Q: The target is the HTH-type transcriptional repressor GlcR from Eubacteriales, possibly just one domain of it: MRSGERQAQILESMKRTDSISVNDLLKMLPASPATIRRDITALERAGKIRKARGKIFLEDISRAPAYELRDAMHDDEKKRIGKAAAALVKEGDSIIIDAGTTALALAENLRDRQHLSVITNSIPVAYVFNATAVNVFLCGGMLEDMALVDDDAVQFFASHQVDKAFVGASGVRGSVGLTVVSPFQFAVKKQMIASAREVYALLDESKFHIMGVNLFADFNELTGIITSRSIASEQLLARLEQENIEVIYSE

The starting nanobody, numbered sequentially rather than by an antibody scheme, is: DVQLVESGGGLVQAGGSLRLSCAASGFTISDYKMYWGRQAPGKGREWVSGIHWSGFFKAYASSVKGRFTISRDNAKNTLYLQMNNLKPEDTALYYCVKLAHPPGSPYDGDDAPVYWGQGTQVTVSS

The predicted pose of the binder on its target:
């Protein structure tokens, strides 16, 4: 069986459940394990599947970025938000940095700081500061999607009071507040907000068009919002002004 | 094609118990984060309890902790919510939720779409 025909067979087998274990593929196909692993690698490089936890999954091209897009980490909007957020960080600050690609962009703009303490639940954020002068505290907990969650993570944040927190969100609920999709991140995000004197939300333009599901913060719990574009909702803008919440537009 | 079908709701007196079921098809529930949400009359949707794909980590909203237990049966591809010591405040439409992204999704999973069922009504009389 030719490689192209075998790869098409792999993809066809996934249409009903969008995932299959590598071990099951090895049992189903008339090819060596090495051959099947090469096929999986080729499909992954083509952005058609993603490999995790001994299984392969169909790539949701409309939502999940391809490996190359995520590896590059240079969405211009997120870079601009990260740079604007970094300008708020003063020498000597202690800060919380949330998980997510926008929070990672903030971390990348802070690598050269000399007197900065960072508390995070994000593996990528912690890694950015490897071999730098920044003092990093990575919480314990269960690893989920490159972020540490569970009660151990929540307790770690609860035991500290920091100067600033920079948090992400799944979206907004009208003029009410910030939402998160995952209940496992809910408690950690709430605690990050409770543990900081000043709280800034890092919101790219898309977040204002997503109503979201699980409200974790009212807008009145925020000091400011950092975003790359003007907020189109007049109702939201009026609420933010009424509550004295600063809107910081990145360049 | 993803389907989530909730059942097990009904009318119950305060202090009673119900067990909700969510039969899933079109995906394997142990590959995804799953949770129960609810919507009370005149209120927004809120999460109730979640279960991680590992099965090891379970989360509960503070209003239900100690009274509700989430579980699943992977062989039946079914999610459960055992609700004990029910209160009138628990009256709501209960629905199960599947996150769209599989494990290892992008870091900004905050913008991932969700799928939810039609729900099952729970009414707790005082």
């Amino acid at each position: 069986m030719r490689s192209g025909e075998r790869q098409a067979q792999i993809l066809e087998s996934m249409k009903r459940t969008d995932s299959i274990s590598v071990n099951d593929l090895l049992k189903m196909l008339p090819a060596s394990p090495a051959t099947i692993r090469r096929d999986i690698t080729a499909l992954e490089r083509a952005g058609k599947i993603r490999k995790a936890r001994g299984k392969i999954f169909l790539e949701d091209i409309s939502r999940a970025p391809a490996y190359e897009l995520r590896d590059a980490m240079h969405d211009d909007e997120k870079k601009r938000i990260g740079k604007a957020a970094a300008a708020l960080v003063k020498e000597g600050d202690s800060i919380i940095i949330d998980a997510g690609t926008t929070a990672l962009a903030l971390a990348e703009n802070l690598r050269d700081r000399q007197h900065l303490s960072v508390i995070t639940n994000s593996i990528p954020v912690a890694y950015v500061f490897n071999a730098t002068a920044v003092n990093v505290f990575l919480c314990g907990g269960m690893l989920e999607d490159m972020a540490l969650v569970d009660d151990d993570a929540v307790q770690f944040f609860a035991s500290h009071q920091v100067d600033k927190a920079f948090v992400g969100a799944s979206g907004v609920r009208g003029s009410v507040g910030l939402t998160v999709v995952s209940p496992f991140q809910f408690a950690v995000k709430k605690q990050m907000i409770a543990s900081a004197r000043e709280v800034y939300a890092l919101l790219d333009e898309s977040k204002f068009h997503i109503m979201g599901v699980n409200l974790f913060a009212d807008f009145n719990e925020l000091t400011g919002i950092i975003t790359s574009r003007s907020i189109a909702s007049e109702q939201l803008l009026a609420r933010l002004e009424q509550e004295n919440i600063e809107v910081i537009y990145s360049e | 094609d993803v389907q989530l079908v909730e059942s097990g709701g009904g009318l119950v007196q305060a202090g009673g118990s119900l067990r909700l079921s969510c039969a899933a098809s079109g995906f394997t529930i142990s590959d995804y984060k799953m949770y129960w949400g609810r919507q009370a009359p005149g209120k927004g949707r809120e999460w109730v309890s979640g279960i991680h794909w590992s099965g090891f980590f379970k989360a509960y909203a503070s209003s239900v902790k100690g009274r509700f237990t989430i579980s699943r049966d992977n062989a039946k591809n079914t999610l459960y919510l055992q609700m004990n010591n029910l209160k009138p405040e628990d009256t709501a439409l209960y629905y199960c939720v599947k996150l769209a992204h599989p494990p290892g999704s992008p870091y900004d999973g905050d913008d991932a779409p969700v799928y939810w069922g039609q729900g099952t009504q729970v009414t707790v009389s005082s």

A: All structures and binding effects discussed here are computed predictions, not measurements.

Q: The first step is P103A+P113T in CDR3. Pro103 rests against the target's Arg53 and Phe57, and Pro113 grazes its Arg63. What happens?

A: Predicted binding is about unchanged, so the start remains the current lead. Neither new residue keeps a stable contact, and the binder moves, losing its Asp31 bonds to target Ser19 and Lys55. Those contacts appear dispensable.

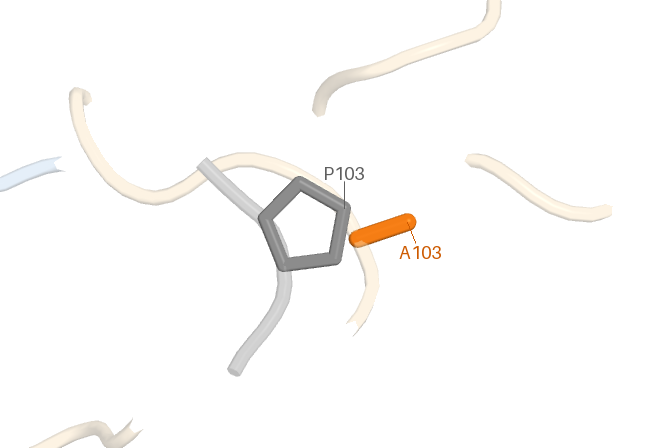
P103A, with no target residue near enough to draw; close-ups show old side chains in gray, new ones in orange and target residues in blue. Each close-up shows one of several predicted models, with close polar atoms joined by dashes; only those that persist from model to model count as bonds in the text.

Q: What about S105A+Y107N in CDR3? Ser105 brushes target Arg50 and Asp145, while Tyr107 lies against Gly100, Thr101 and Pro124.

A: The modelled interaction holds roughly level, and neither mutation is kept. Ala105 has no lasting partner and Asn107 only skims target Arg70. The binder's Pro106 settles against Asp145, perhaps offsetting the lost ring.

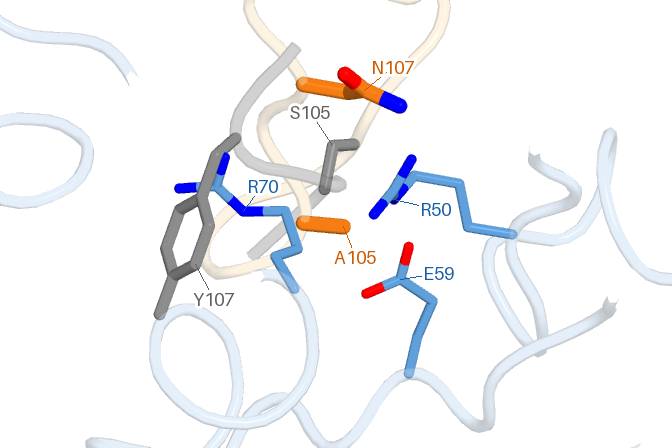
S105A+Y107N, with target Arg50, Glu59 and Arg70.

Q: And K33T+H101R+P113T? Lys33 in CDR1 forms salt bridges with target Glu144 and Asp145 and touches Phe184. His101 and Pro113 both graze Arg63.

A: This is expected to be a stronger binder and becomes the current lead. Thr33 keeps only target Phe184, Arg101 pairs with Glu59 despite nearby Arg50, and Thr113 skims Asp60 and Arg63. The new salt bridge may help, and the lysine's bridges seem unnecessary, but no mutation is isolated.

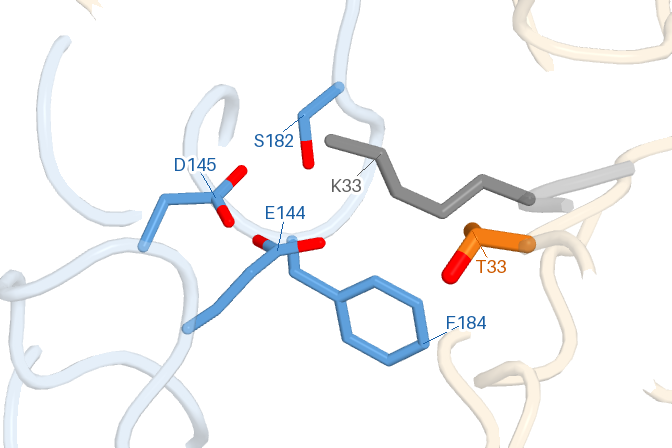
K33T, with target Glu144, Asp145, Ser182 and Phe184.

Q: Next is P102S+G109N in CDR3. Pro102 sits against target Arg50 and Phe57, and the Gly109 backbone hydrogen-bonds to Ser170.

A: By the model, it is about as likely to bind, so the current lead stays. Both positions lose their partners as the binder repositions. The contacts don't explain why that costs so little.

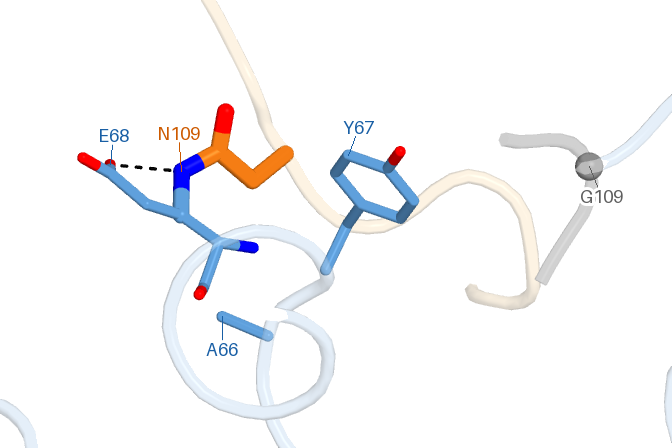
G109N, with target Ala66, Tyr67 and Glu68.

Q: How does A100D+T113I fare? In CDR3, Ala100 has no regular partner, and Thr113 skims target Asp60 and Arg63.

A: The modelled interaction gets stronger, and both mutations carry forward. Neither new side chain holds a contact, so the effect is probably indirect. In the altered pose, the binder's Arg101 reaches target Asp145, Leu99 regains Ser182, and Asp108 bonds to the Thr101 backbone.

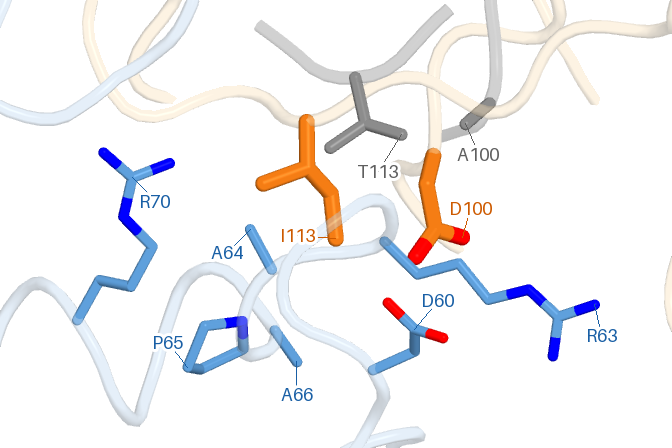
A100D+T113I, with target Asp60, Arg63, Ala66 and Arg70.

Q: What of D110F+V114I in CDR3? Asp110 forms a salt bridge with target Lys189, bonds to Ala169 and Lys207, and lies near Gly168 and the like-charged Asp98. Val114 touches Val181.

A: The pair is predicted to diminish binding and is dropped. Phe110 merely brushes target Val181, Ile114 meets Val213, and the binder's Asp111 loses its bridge to Lys78. A phenyl ring can replace neither the aspartate's charge nor its side-chain hydrogen bonding, which is the likely cost.

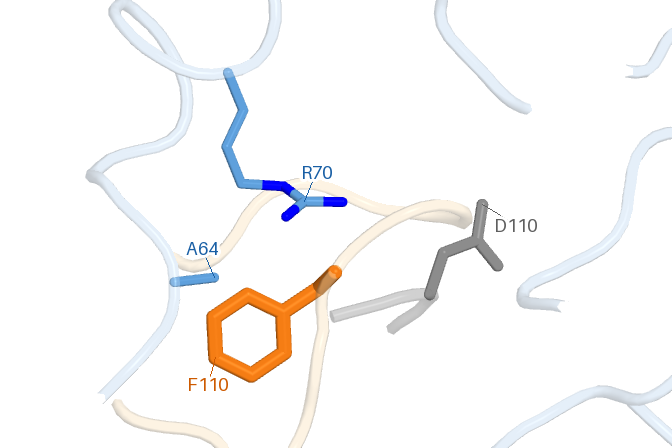
D110F, with target Ala64 and Arg70.

Q: Then comes L99I+R101F+G109N+Y115F, all in CDR3. Leu99 contacts target Val181 and Ser182, Arg101 pairs with Asp145, Gly109 bonds to Ser170, and Tyr115 leans on Arg63.

A: It is about equal by the score, leaving the current lead in place. Ile99 keeps the same partners, Phe101 lies against target Glu144 and Asp145, Asn109 also meets Asp145, and Phe115 comes free. Added packing may balance the lost polar bonds.

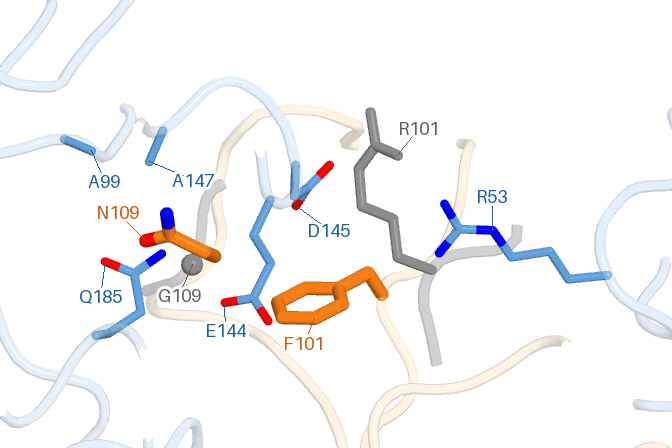
R101F+G109N, with target Glu144, Asp145 and Gln185.

Q: And Y35D+F57L+L99F+Y115L? Tyr35 in CDR1 bonds to target Val181 and Asn214 and touches Pro183 and Val213. The binder's Phe57, in CDR2, meets Met142. Leu99 contacts Val181 and Ser182, and Tyr115 contacts Arg63.

A: This design is far less likely to bind, by the model, and is discarded. No reliable complex emerges, so there are no new contacts to read. Putting a short, charged aspartate against a largely nonpolar patch is a plausible cause, as is crowding by Phe99.

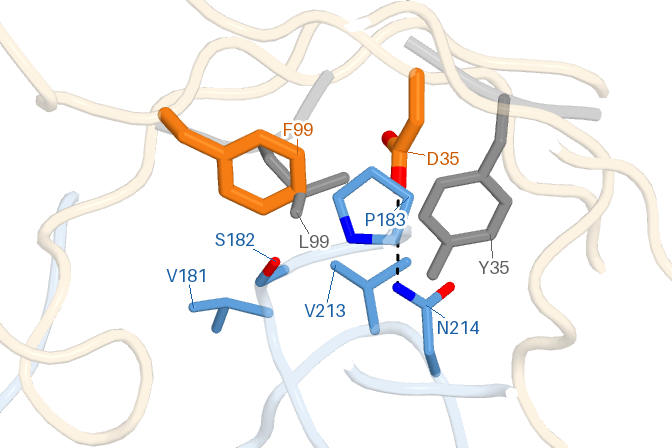
Y35D+L99F, with target Val181, Ser182, Pro183, Val213 and Asn214.

Q: What does F57L+D110P do? The binder's Phe57 touches target Met142, and Asp110 has its network with Ala169, Lys189 and Lys207.

A: A weaker binder is expected, so the current lead stands. Leu57 reaches target Met142, Asp150 and Phe184, but Pro110 only grazes Ser170. Hydrogen bonds from the binder's Tyr35, Arg45 and Trp47 also go. Losing the aspartate again looks the likelier problem.

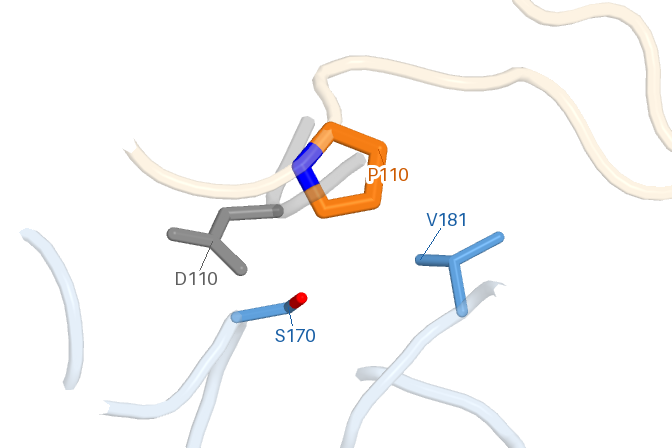
D110P, with target Ser170 and Val181.

Q: Now take T33N+I51T+A112V+V114T. Thr33 contacts target Phe184, which Ile51 in CDR2 brushes. Val114 contacts Val181, which Ala112 brushes.

A: The modelled interaction gets much weaker, and none is kept. Asn33 bonds to target Glu144, Thr51 still brushes Phe184, and Val112 and Thr114 both meet Val181. These contacts don't explain the drop. Polar threonines may suit the nonpolar Val181 site or the nanobody's core poorly.

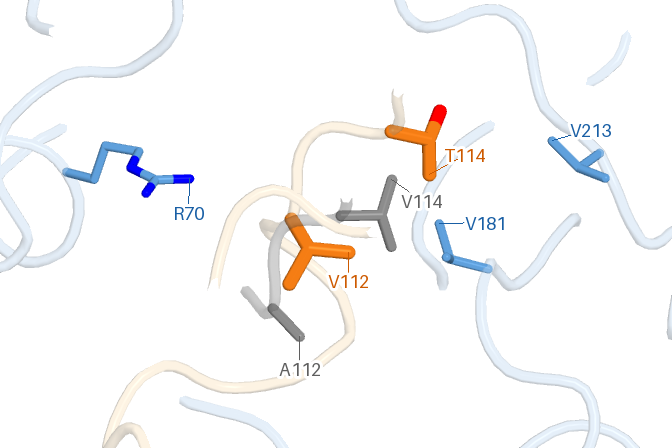
A112V+V114T, with target Arg70, Val181 and Val213.

Q: How about G50S+Y115S? Gly50 in CDR2 lightly touches target Pro183 and Phe184, and Tyr115 leans on Arg63.

A: It is far inferior by the score and is set aside. Ser115 loses contact, while Ser50 presses against target Pro183 and Phe184. The framework's Trp47 loses Phe186 and Asn214, so even a small side chain at 50 may wedge the surfaces apart, though losing the ring at 115 could also matter.

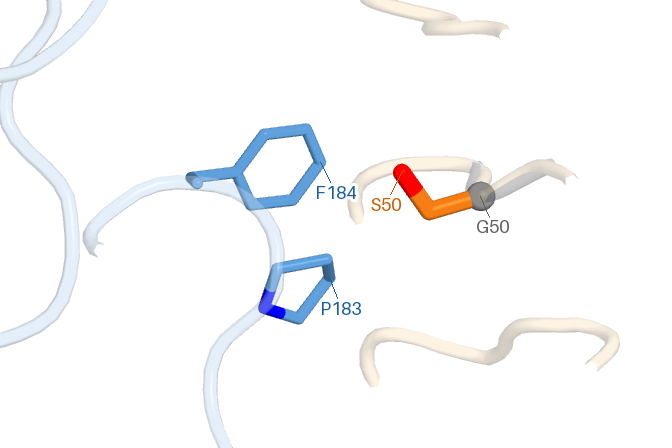
G50S, with target Pro183 and Phe184.

Q: What happens with T33V+F57A? Thr33 touches target Phe184, and the binder's Phe57 touches Met142.

A: Predicted binding hardly moves, and the current lead is retained. Val33 and Ala57 keep those partners, and the binder's Asp31 regains target Lys55. Valine resembles threonine in shape, and the ring at 57 appears optional.

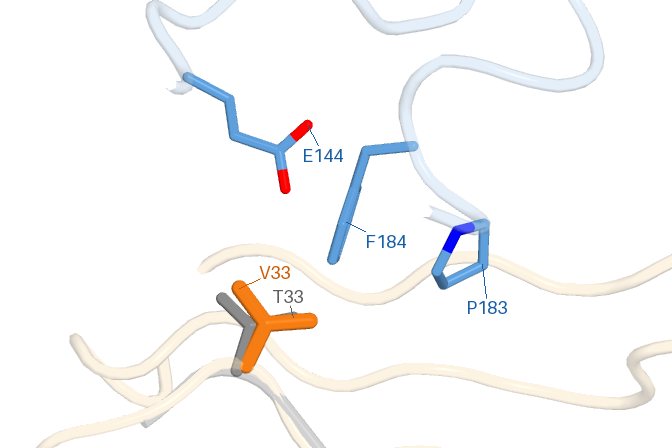
T33V, with target Glu144, Pro183 and Phe184.

Q: And H52F+G109P? His52 in CDR2 sits against target Met142, Glu144 and Phe184, and the Gly109 backbone bonds to Ser170.

A: The combination is predicted to boost binding and becomes the current lead. Phe52 keeps the same neighbors, plausibly suiting the methionine and aromatic ring better. Pro109 meets target Ala99, Asp145 and Gln185 and may stiffen the loop, while the binder's Asp110 takes over the Ser170 bond. Either mutation could be responsible.

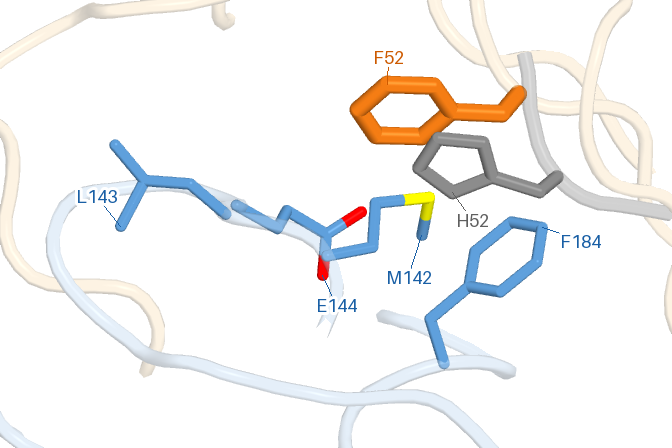
H52F, with target Met142, Leu143, Glu144 and Phe184.

Q: Next is T33Y+F57E+A59V+P106V. Thr33 and CDR2's Ala59 touch target Phe184, the binder's Phe57 touches Met142, and CDR3's Pro106 touches Arg70.

A: By the model, this is less likely to bind, so it is not kept. Tyr33 adds target Glu144, Glu57 and Val59 keep their partners, and Val106 has none. Extra bulk around Phe184, or a negative charge beside Met142, could be the cost.

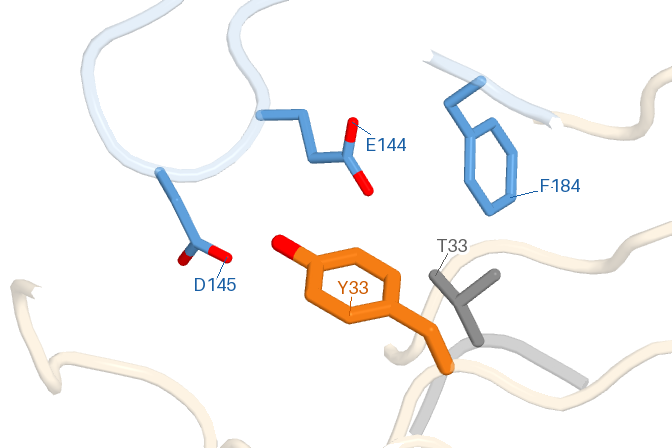
T33Y, with target Glu144, Asp145 and Phe184.

Q: What about D100G+P103A+I113T+V114I in CDR3? Asp100 and Pro103 have no regular partners, Ile113 touches target Lys48, and Val114 touches Val181.

A: The result is superior by the score and takes over as the current lead. Gly100 stays free, Ala103 grazes target Arg50, Thr113 grazes Asp60, and Ile114 spans Val181 and Val213. The binder's Asp31 bonds to Ser19, Arg53 and Lys55. Fuller nonpolar packing and a more flexible loop may both contribute. Ile114 also appeared in the unfavorable D110F+V114I, which points further to Phe110 as the problem there.

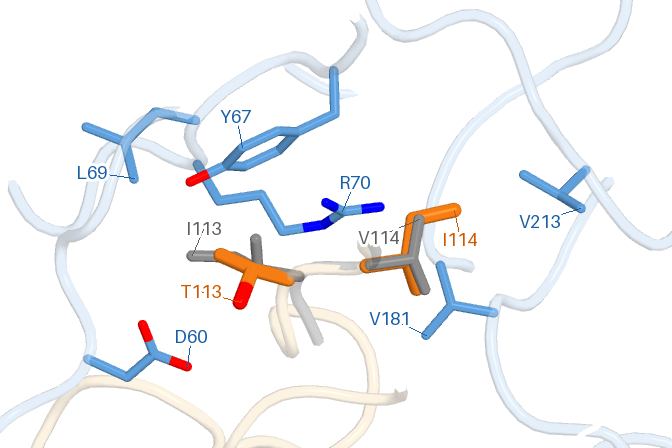
I113T+V114I, with target Asp60, Val181 and Val213.

Q: And D110E+D111S in CDR3? Asp110 bonds to target Ala169, Ser170 and Lys189, while Asp111 forms salt bridges with Lys78 and Lys207.

A: It is expected to be a much weaker binder, and the current lead stays. Glu110 trades its network for target Gly100 and Lys207, and Ser111 holds nothing. The binder's Asp108 also loses its bond to the Thr101 backbone. Both charge and side-chain length probably matter at these lysines.

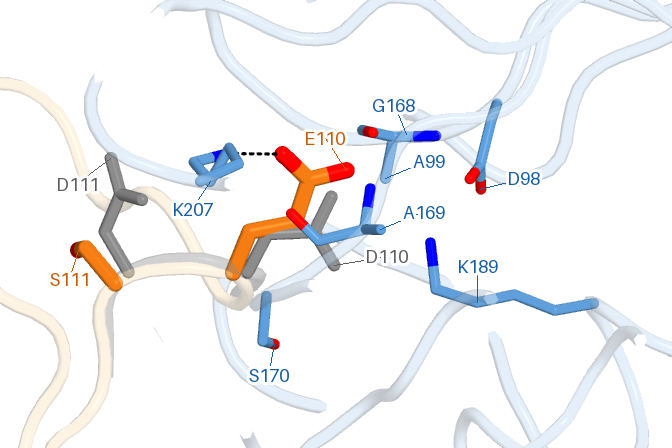
D110E+D111S, with target Ala169, Ser170, Lys189 and Lys207.

Q: Which design is best overall?

A: The one from the D100G+P103A+I113T+V114I step. It differs from the start by K33T+H52F+A100G+H101R+P103A+G109P+P113T+V114I and is predicted to bind far better, with a confidently modelled interface.

Its sequence is: DVQLVESGGGLVQAGGSLRLSCAASGFTISDYTMYWGRQAPGKGREWVSGIFWSGFFKAYASSVKGRFTISRDNAKNTLYLQMNNLKPEDTALYYCVKLGRPAGSPYDPDDATIYWGQGTQVTVSS

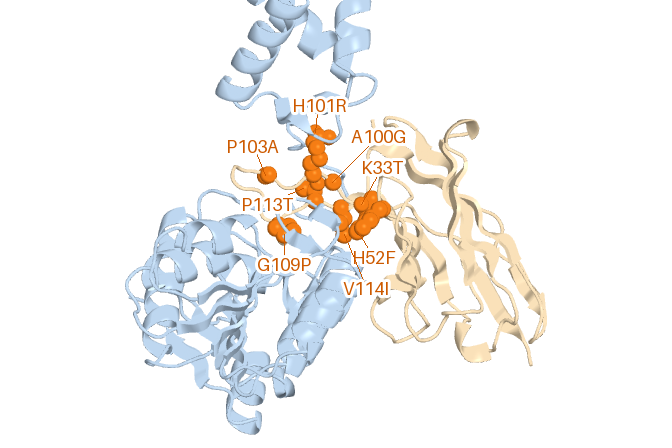
The whole final complex, with the target in pale blue, the binder in pale orange and the changed side chains as orange spheres.

Q: So what does this target want from a binder?

A: The predictions favor acidic residues in CDR3: Asp110 facing target Lys189 and Ala169, Asp111 facing Lys78 and Lys207, and Asp108 facing Lys78 and Thr101. Every design replacing Asp110 fares worse, even with glutamate, though each carries a second mutation.

They also favor close nonpolar packing along the target's Val181 to Phe186 stretch, Met142 and Val213. The binder supplies this through Tyr35, Trp47, Phe52, Leu99 and Ile114, with Pro109 against Gln185. Around target Phe184, they favor threonine or valine at 33, glycine at 50 and alanine at 59. Binder positions 57, 101, 103 and 113 look more tolerant.

Since the mutations come in groups, the cautions are inferences: avoid removing the Asp110 and Asp111 pair, crowding target Phe184, putting acidic or small polar side chains against its nonpolar patches, or giving up the aromatic ring at binder position 115.